# Shaping a minibinder against an anti-sigma factor antagonist

The target, an anti-sigma factor antagonist from Petrotogaceae: MEIVLNEVEGKKIIKISGEIDMSNIKEVKEKILDLKLSEMILDFKDVSYLDSSGIGMLISLHKTAQLKSGSLEIINIEEKIRKLFEMVGLDKILNIK

The starting minibinder, 86 residues long: SLLDDARRFLRMLRNGEARTKSQFRKELRELKNKIRASPETRESAQFMMVVKIAENVVDDFDDEDAAEILKILFANIIKYVEAARQ

Folding the sequences together gives this model.
Amino acid sequence: MEIVLNEVEGKKIIKISGEIDMSNIKEVKEKILDLKLSEMILDFKDVSYLDSSGIGMLISLHKTAQLKSGSLEIINIEEKIRKLFEMVGLDKILNIK
Amino acid sequence: SLLDDARRFLRMLRNGEARTKSQFRKELRELKNKIRASPETRESAQFMMVVKIAENVVDDFDDEDAAEILKILFANIIKYVEAARQ
Repeated sequence: MEIVLNEVEGKKIIKISGEIDMSNIKEVKEKILDLKLSEMILDFKDVSYLDSSGIGMLISLHKTAQLKSGSLEIINIEEKIRKLFEMVGLDKILNIK
Repeated sequence: SLLDDARRFLRMLRNGEARTKSQFRKELRELKNKIRASPETRESAQFMMVVKIAENVVDDFDDEDAAEILKILFANIIKYVEAARQ
């Protein structure tokens, strides 16, 4: 699992690569929050696996962003992950593109 | 059925019969045990996934915020499963 901060057209995008699961979830969450971005854009293009802990983290990051008057957006979601989000109503909570 | 059990928990959340972390954990544990005792199907796997997400939510949020998120999670999985059966 790798996290890289990129800048595209003046926007800071957090690219996550690999698997997000119970074994790394604390590290993933901490690395994202340590970037101290109020407007978080997560690029999921290379996320190969996401379990219930990863989904819980996304809900938690969304809440944190809202409390700081920021935002959380998730882009480049693969169809299988999108269906999972729809099943739990995460598409109604988060900005997913 | 697992669907009936999920409907019961959602009703408890909406009626305030489950409103604390302790109560959420108790209900989620019971539901998790019923899922484990059920045949492994697409539907039972979907309910297990939602239960595990809910457990993470209970750990990360206070009682009121957790209750609101749990209502969203269970309302959506129930609707999703109902749609899949039709």

Let us begin with the site. The target offers a largely helical surface, where nonpolar Ile55, Ile59, Met87, Val88 and Ile93 are accompanied by Ser52, Ser60, Lys63 and Lys92. The binder covers it with helices 3 and 4 and the loop between them.

Every structure and outcome here comes from a prediction, so take each as a plausible estimate and never as a measurement. We call the best design so far the template; each trial modifies it and is compared with it.

## Trial 1: Gln46 to Lys, Leu73 to Glu

Gln46 to Lys with Leu73 to Glu is predicted to weaken binding sharply. In the template, Gln46 on helix 3 rests against the target's Met87, and Leu73 on helix 4 grazes its Val88. The variant cannot be placed with confidence. Both mutations bring charge to nonpolar surface, so either may be responsible. We keep the starting design.

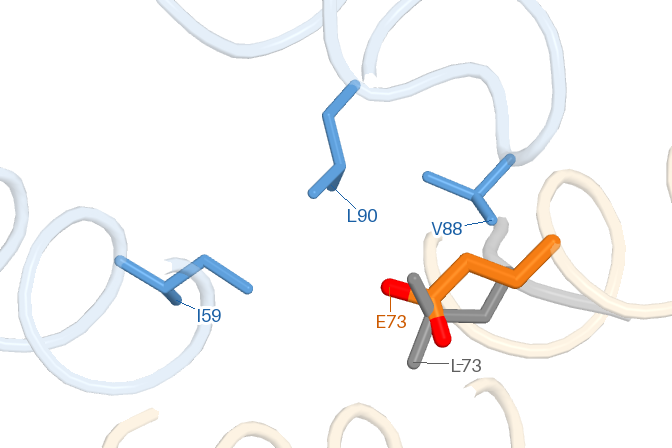
Leu73 to Glu near the target's Ile59, Val88 and Leu90, with the old side chain gray, the new one orange and target residues blue. These views use one predicted model apiece and draw its polar contacts as dashes; the text counts only contacts that most of the models share.

## Trial 2: Asn56 to Gly

Now Asn56 to Gly: predicted binding goes up. Asn56, on helix 3, hydrogen-bonds to the backbone of the target's Ser52. Glycine has no lasting contact, and the binder's Met49 also leaves that serine. Lost contacts hardly explain a gain, though removing the side chain may let the helices settle together. Gly56 enters the template.

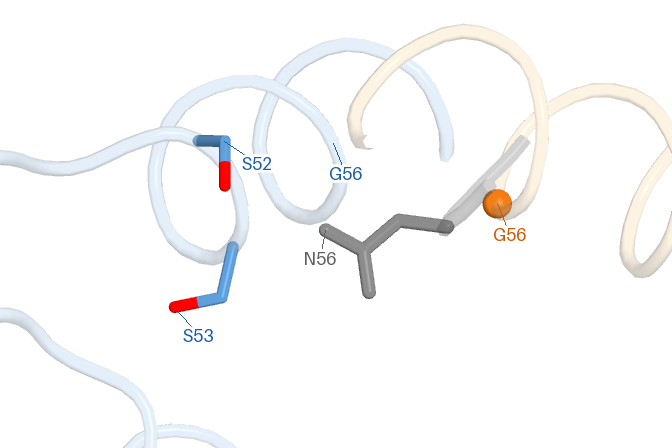
Asn56 to Gly beside the target's Ser52, Ser53 and Gly56.

## Trial 3: Ile53 to Asp, Tyr80 to Asn

The modelled outcome of Ile53 to Asp with Tyr80 to Asn is a large loss of engagement. Ile53, on helix 3, lies against the target's Ser52 and Ile55, while Tyr80, on helix 4, covers its Met87. With small polar residues at both positions, no reliable arrangement emerges, plausibly because nonpolar packing is lost twice over. The template stands.

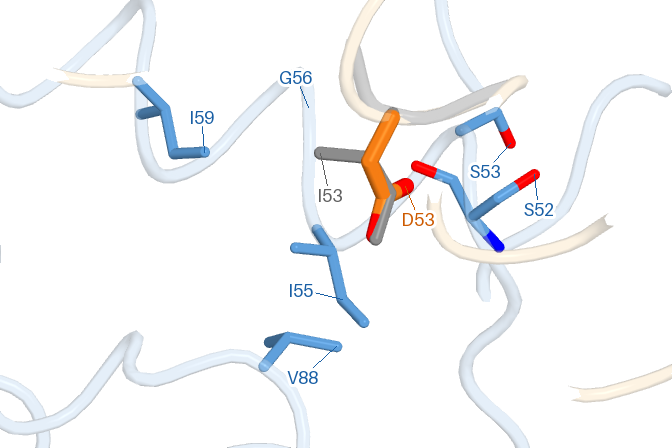
Ile53 to Asp, overlaid on the earlier pose, near the target's Ser52, Ile55 and Val88.

## Trial 4: Phe61 to His

Phe61 to His leaves predicted binding essentially unchanged. From the binder's loop, phenylalanine meets the target's Ile59, Ser60 and Lys63. Histidine gives up the serine but holds the others, so a smaller, more polar ring seems adequate here. The template keeps Phe61.

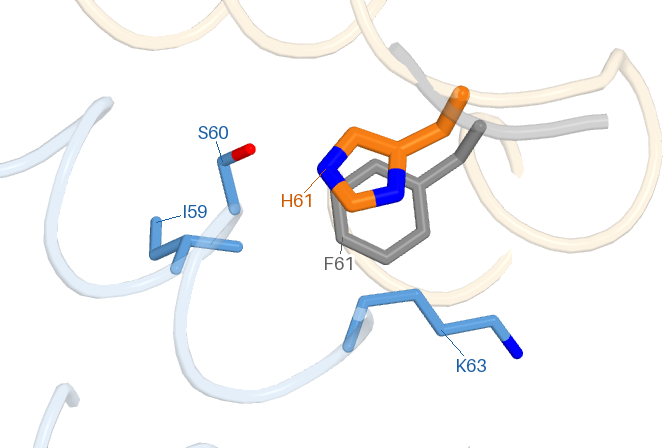
Phe61 to His beside the target's Ile59, Ser60 and Lys63.

## Trial 5: Val50 to Glu, Asp65 to Leu

With Val50 to Glu and Asp65 to Leu, expected binding goes far down. Val50, on helix 3, only brushes the target's Val88, and Asp65, on helix 4, now just reaches its Lys63. The variant has no dependable placement. We may be paying for an acid beside a nonpolar residue, for removing one near a lysine, or both. Neither mutation is kept.

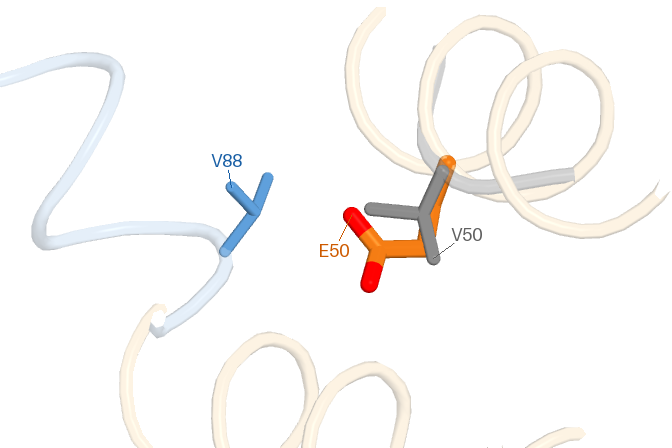
Val50 to Glu, overlaid on the earlier pose, near the target's Val88.

## Trial 6: Lys52 to His, Leu73 to Phe

For Lys52 to His with Leu73 to Phe, the computed outcome is a loss. The binder's position 52, on helix 3, skims the target's Ser52 before and after. Leu73 contacts the target's Val88, and phenylalanine extends to Ile59 and Ile93 too, while the binder's Phe61 loses the target's Ser60. The ring may crowd the interface, though it is not tested alone. We set both aside.

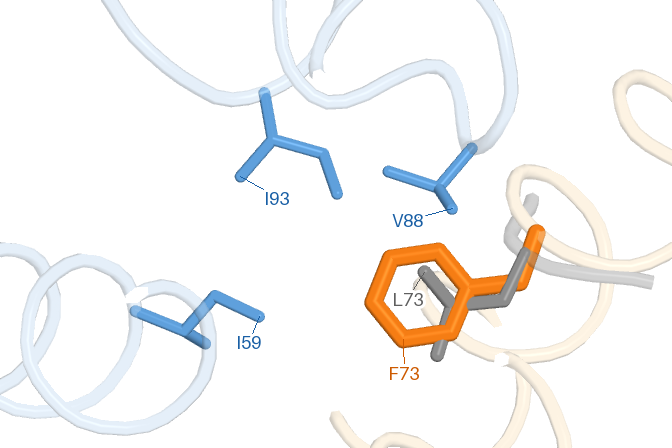
Leu73 to Phe among the target's Ile59, Val88 and Ile93.

## Trial 7: Asp60 to Phe

Asp60 to Phe greatly weakens predicted binding. Asp60, late in helix 3, lightly touches the target's Lys29, Ser60 and Lys63. Phenylalanine instead lies against its Ile25, Ser53, Gly56 and Met57. The binder's Ile53 trades the target's Ser52 for Leu84, and Leu73 picks up the target's Leu90. Perhaps the ring disturbs the neighboring fit, or the lysines miss a nearby acid. Asp60 stays.

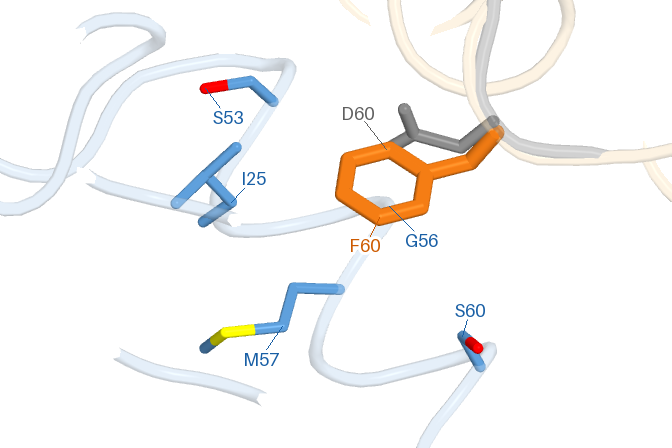
Asp60 to Phe near the target's Ile25, Ser53, Gly56 and Met57, with the old binder overlaid on the new pose.

## Trial 8: Met49 to Phe, Tyr80 to His

Take Met49 to Phe with Tyr80 to His: modelled binding goes up. Met49, on helix 3, reaches the target's Leu84 and Met87. Phenylalanine keeps these and adds Asp51, Ser52, Ile55 and Val88, while His80 covers the target's Met87 as tyrosine does. A rigid ring filling a mostly nonpolar hollow is an attractive explanation, but the mutations arrive together. Both join the template.

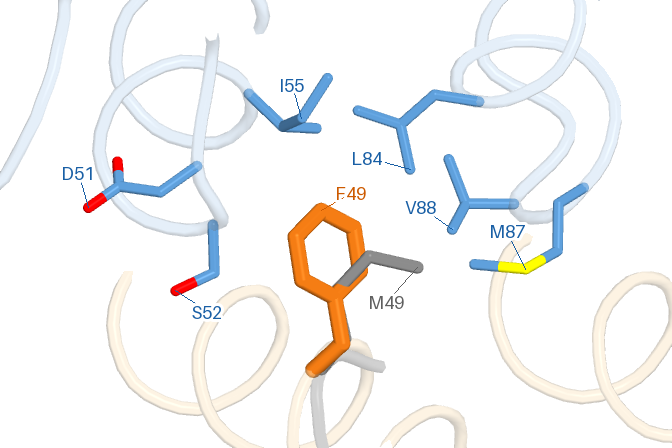
Met49 to Phe among the target's Asp51, Ser52, Ile55, Leu84, Met87 and Val88.

## Trial 9: Phe49 to Tyr, Ile72 to Gln

The predicted result of Phe49 to Tyr with Ile72 to Gln is poorer engagement. Tyrosine retains the ring's contacts and hydrogen-bonds to the backbone of the target's Leu50. On helix 4, Ile72 meets the target's Gly89 and Ile93, but glutamine holds only Ile93. The binder's Val57 and Leu73 lose their packing, and its Lys79 approaches the target's like-charged Lys92. The new bond apparently cannot offset all this, and the template is unchanged.

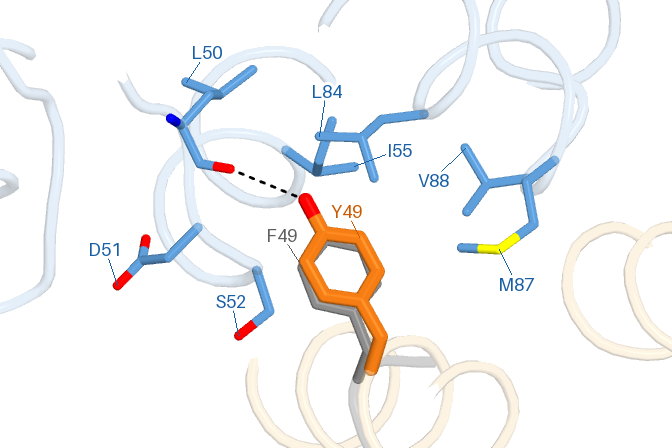
Phe49 to Tyr near the target's Leu50, Ile55, Leu84 and Met87.

## Trial 10: Phe61 to Leu, His80 to Tyr

Phe61 to Leu with His80 to Tyr is expected to leave binding about where it is. Leucine keeps the target's Lys63 but loses Ile59 and Ser60. Possibly in compensation, the binder's Asp60 gains a salt bridge to the target's Lys29, and Asp65 leans on its Lys63. Either ring at position 80 covers the target's Met87. We retain Phe61 and His80.

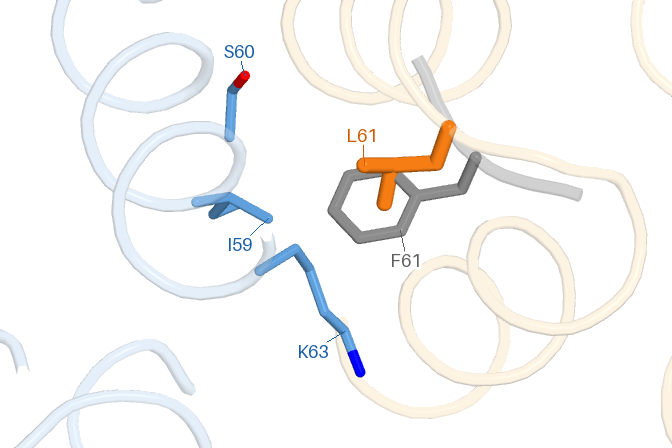
Phe61 to Leu beside the target's Ile59, Ser60 and Lys63.

## Trial 11: Arg42 to Glu, Phe61 to His

On to Arg42 to Glu with Phe61 to His: computed binding rises. Position 42, on helix 3, has no persistent target contact with either residue. His61 again holds the target's Ile59 and Lys63 without Ser60, and the binder's Val57 leaves that isoleucine. These contacts do not explain the gain. Since His61 alone is neutral in an earlier template, the charge reversal may help indirectly, but it is never isolated. We carry both forward.

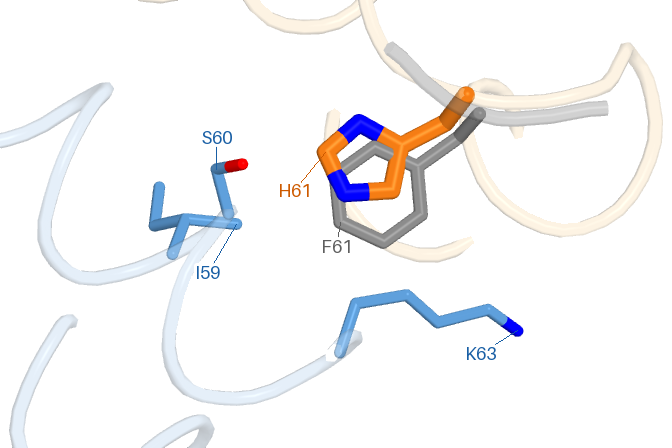
Phe61 to His next to the target's Ile59, Ser60 and Lys63.

## Trial 12: Val50 to Tyr

The modelled outcome of Val50 to Tyr is a steep loss. Where valine grazes the target's Val88, tyrosine presses on Val88 and Leu90 and hydrogen-bonds to the Val88 backbone. The binder shifts, forming new hydrogen bonds through Gln46 and His61, but Phe49 comes away from the target's Asp51 and Ser52. Tyrosine seems too large for the existing fit. Val50 remains.

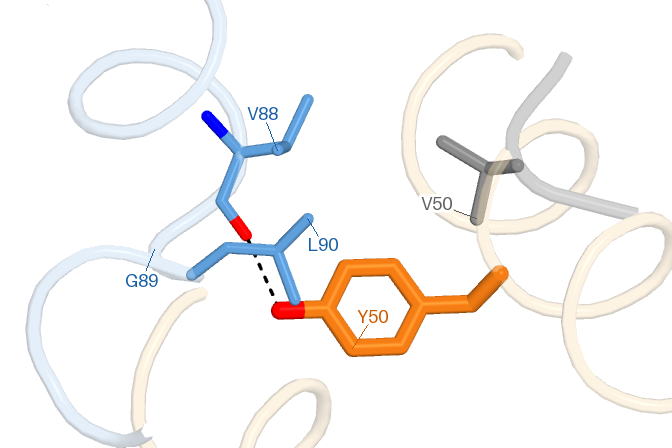
Val50 to Tyr against the target's Val88, Gly89 and Leu90.

## Trial 13: Lys52 to Glu, Asn76 to Ser

Lys52 to Glu with Asn76 to Ser is predicted to weaken binding. The binder's position 52 stays marginal. Asn76, on helix 4, nestles against the target's Val88, Gly89 and Lys92, hydrogen-bonding to the lysine. Serine bonds instead to the target backbone from Val88 to Leu90. The binder moves, and its Phe49, Ile53 and His61 lose the target's Asp51, Val88 and Lys63, respectively. The shorter side chain may pull it out of register. Neither mutation is adopted.

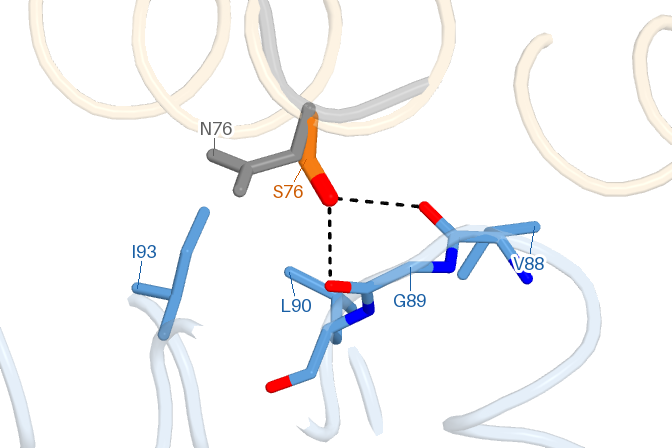
Asn76 to Ser near the target's Val88, Gly89 and Leu90, with the old binder overlaid on the new pose.

## Trial 14: His61 to Glu, His80 to Asp

For His61 to Glu with His80 to Asp, predicted binding falls a long way. Glu61 abandons the target's Ile59 and Lys63 and merely skims Ser60, while Asp80 scarcely reaches its Met87. The binder's Asn76 finds new backbone hydrogen bonds, but Ile72 and Ile77 lose packing on the target's Gly89 and Met87. Acids appear to be poor substitutes for rings over nonpolar surface. We keep both histidines.

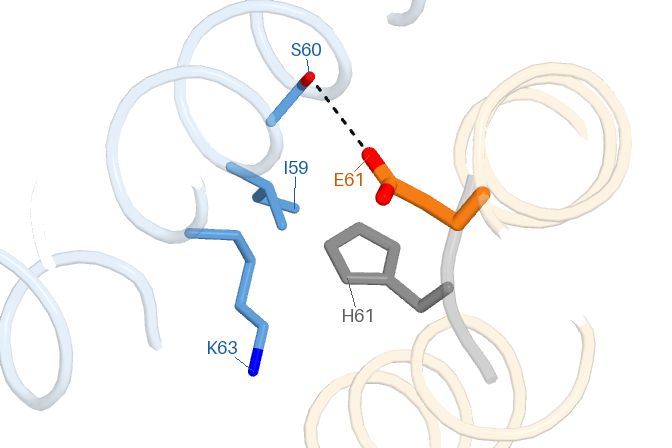
His61 to Glu beside the target's Ile59, Ser60 and Lys63.

## Trial 15: Gln46 to Trp, Lys52 to Met

The expected outcome of Gln46 to Trp with Lys52 to Met is reduced engagement. Tryptophan sits on the target's Met87 as glutamine does, and methionine, like lysine, hardly meets its Ser52. The added nonpolar surface finds no new partner, and the contacts leave the loss unexplained. The template stands.

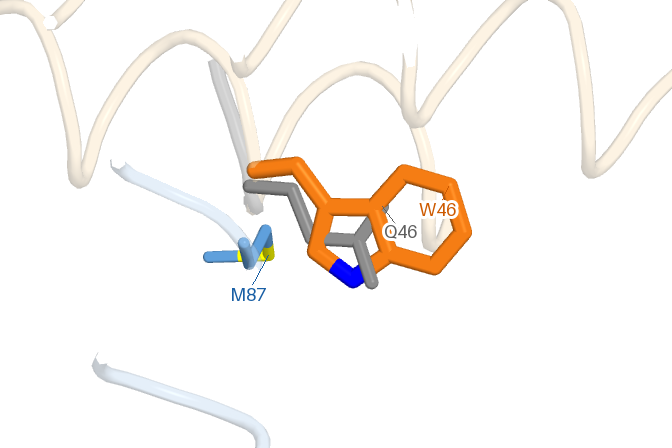
Gln46 to Trp beside the target's Met87.

## Trial 16: Asn76 to Arg

Asn76 to Arg strongly weakens modelled binding. Arginine lies along the target's Gly89, Lys92 and Ile93, giving up Val88 and the hydrogen bond to Lys92. The binder slides much as in trial 13, with the same losses at Phe49, Ile53 and His61. Both a shorter and a longer residue thus accompany displacement, suggesting that asparagine's size and bonding help set the register. Asn76 stays.

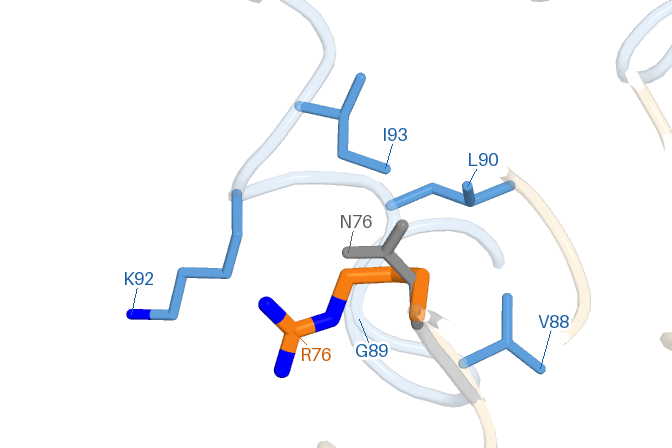
Arg replacing Asn76 near the target's Gly89, Lys92 and Ile93, with the old binder overlaid on the new pose.

## Trial 17: Val50 to Ile, Ile69 to Arg

Consider Val50 to Ile with Ile69 to Arg: computed binding drops heavily. Ile50 makes firmer contact with the target's Val88. On helix 4, Arg69 preserves isoleucine's contact with the target's Ile59 and hydrogen-bonds to Gln66, but puts positive charge near Lys63. Repulsion is plausible, as is crowding at position 50; we cannot separate them. Both are dropped.

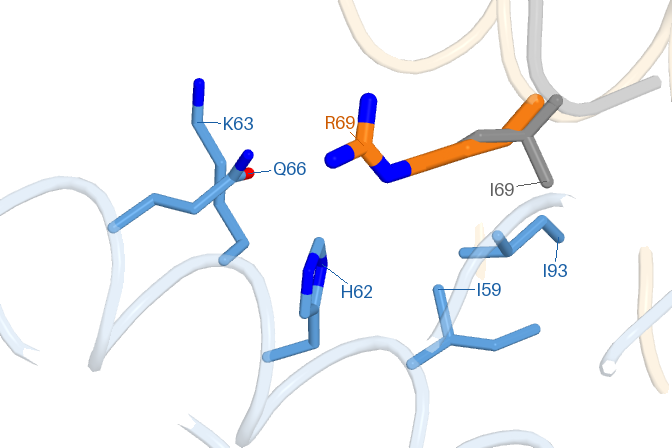
Ile69 to Arg near the target's Ile59, Lys63 and Gln66.

## Trial 18: His61 to Glu, Ile72 to Trp

His61 to Glu with Ile72 to Trp gives a large predicted loss of engagement. Glu61 exchanges histidine's packing for a salt bridge to the target's Lys29 and a hydrogen bond to Ser60. Trp72 keeps the target's Ile93 and trades Gly89 for Ile59 and Leu90. The binder shifts, loosening Phe49 and Ile53 and breaking Asp65's salt bridge to the target's Lys63. The new contacts seem to cost the wider fit, so the template holds.

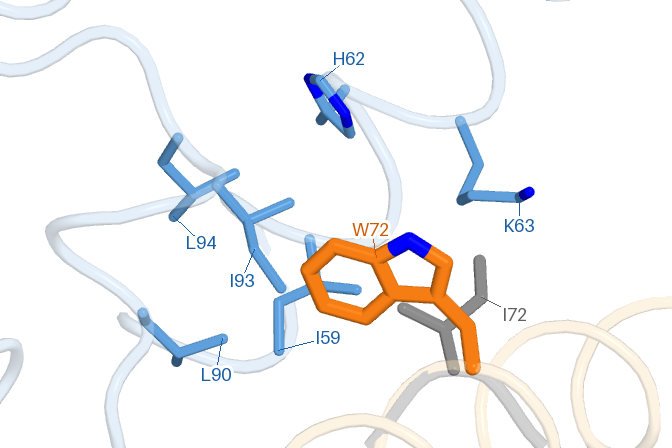
Ile72 to Trp near the target's Ile59, Leu90 and Ile93, with the old binder overlaid on the new pose.

## Trial 19: Ile53 to Tyr, His61 to Tyr

Ile53 to Tyr with His61 to Tyr is predicted to weaken binding severely. Ile53 fits against the target's Ser52, Ile55 and Val88, and His61 against its Ile59 and Lys63. The variant has no trustworthy pose. Because position 61 accepts phenylalanine, crowding at position 53 is the likelier cause, though unproven. Neither mutation is kept.

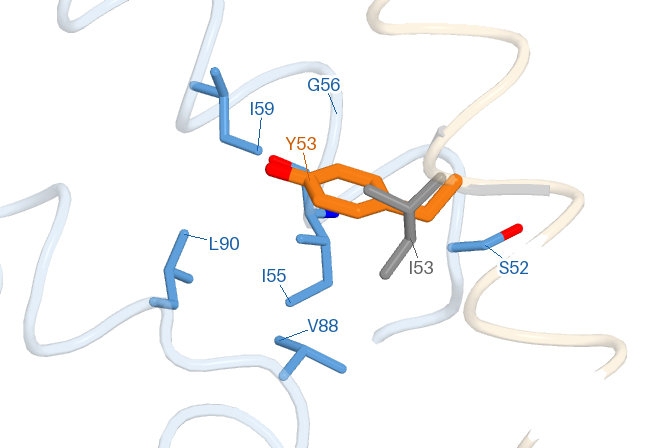
Ile53 to Tyr, overlaid on the earlier pose, near the target's Ser52, Ile55 and Val88.

## The resulting design

The best design overall is the template from trial 11: SLLDDARRFLRMLRNGEARTKSQFRKELRELKNKIRASPETEESAQFMFVVKIAEGVVDDHDDEDAAEILKILFANIIKHVEAARQ

It carries Arg42 to Glu, Met49 to Phe, Asn56 to Gly, Phe61 to His and Tyr80 to His. Its predicted binding is far better than that of the start, and its interface is modelled with confidence.

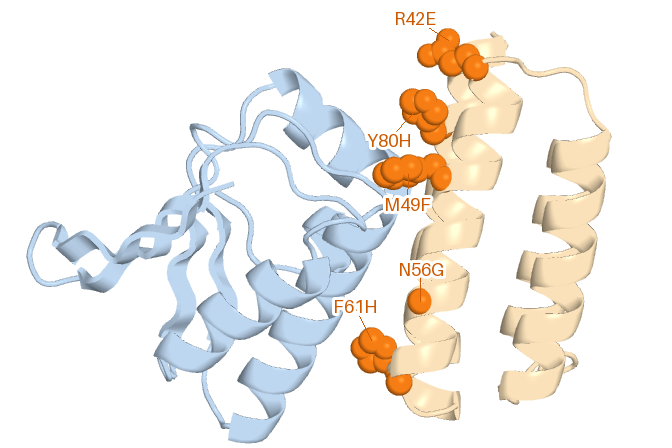
The final complex, target pale blue and binder pale orange, with side chains that differ from the start as orange spheres.

## What this target wants

The predictions favor closely fitted nonpolar packing around the target's Ile55, Leu84, Met87 and Val88. The binder supplies it with an aromatic Phe49 and aliphatic Ile53 and Leu73, while Gln46, Ile77 and a ring at position 80 surround the methionine. Ile69 and Ile72 continue the packing over the target's Ile59 and Ile93.

At the edges, the models favor a compact, neutral Asn76 bonded to the target's Lys92, an acidic Asp65 paired with its Lys63, and an uncharged residue at binder position 61. They prefer glycine to asparagine at binder position 56, and valine among the residues tried at 50.

They argue against charge facing the nonpolar patch, positive residues near the target's lysines, and extra bulk at binder positions 50, 53, 60, 72, 73 and 76, although much of that evidence comes from paired mutations. Above all, be wary of a new contact that moves the binder: here, such contacts repeatedly come with weaker predicted binding.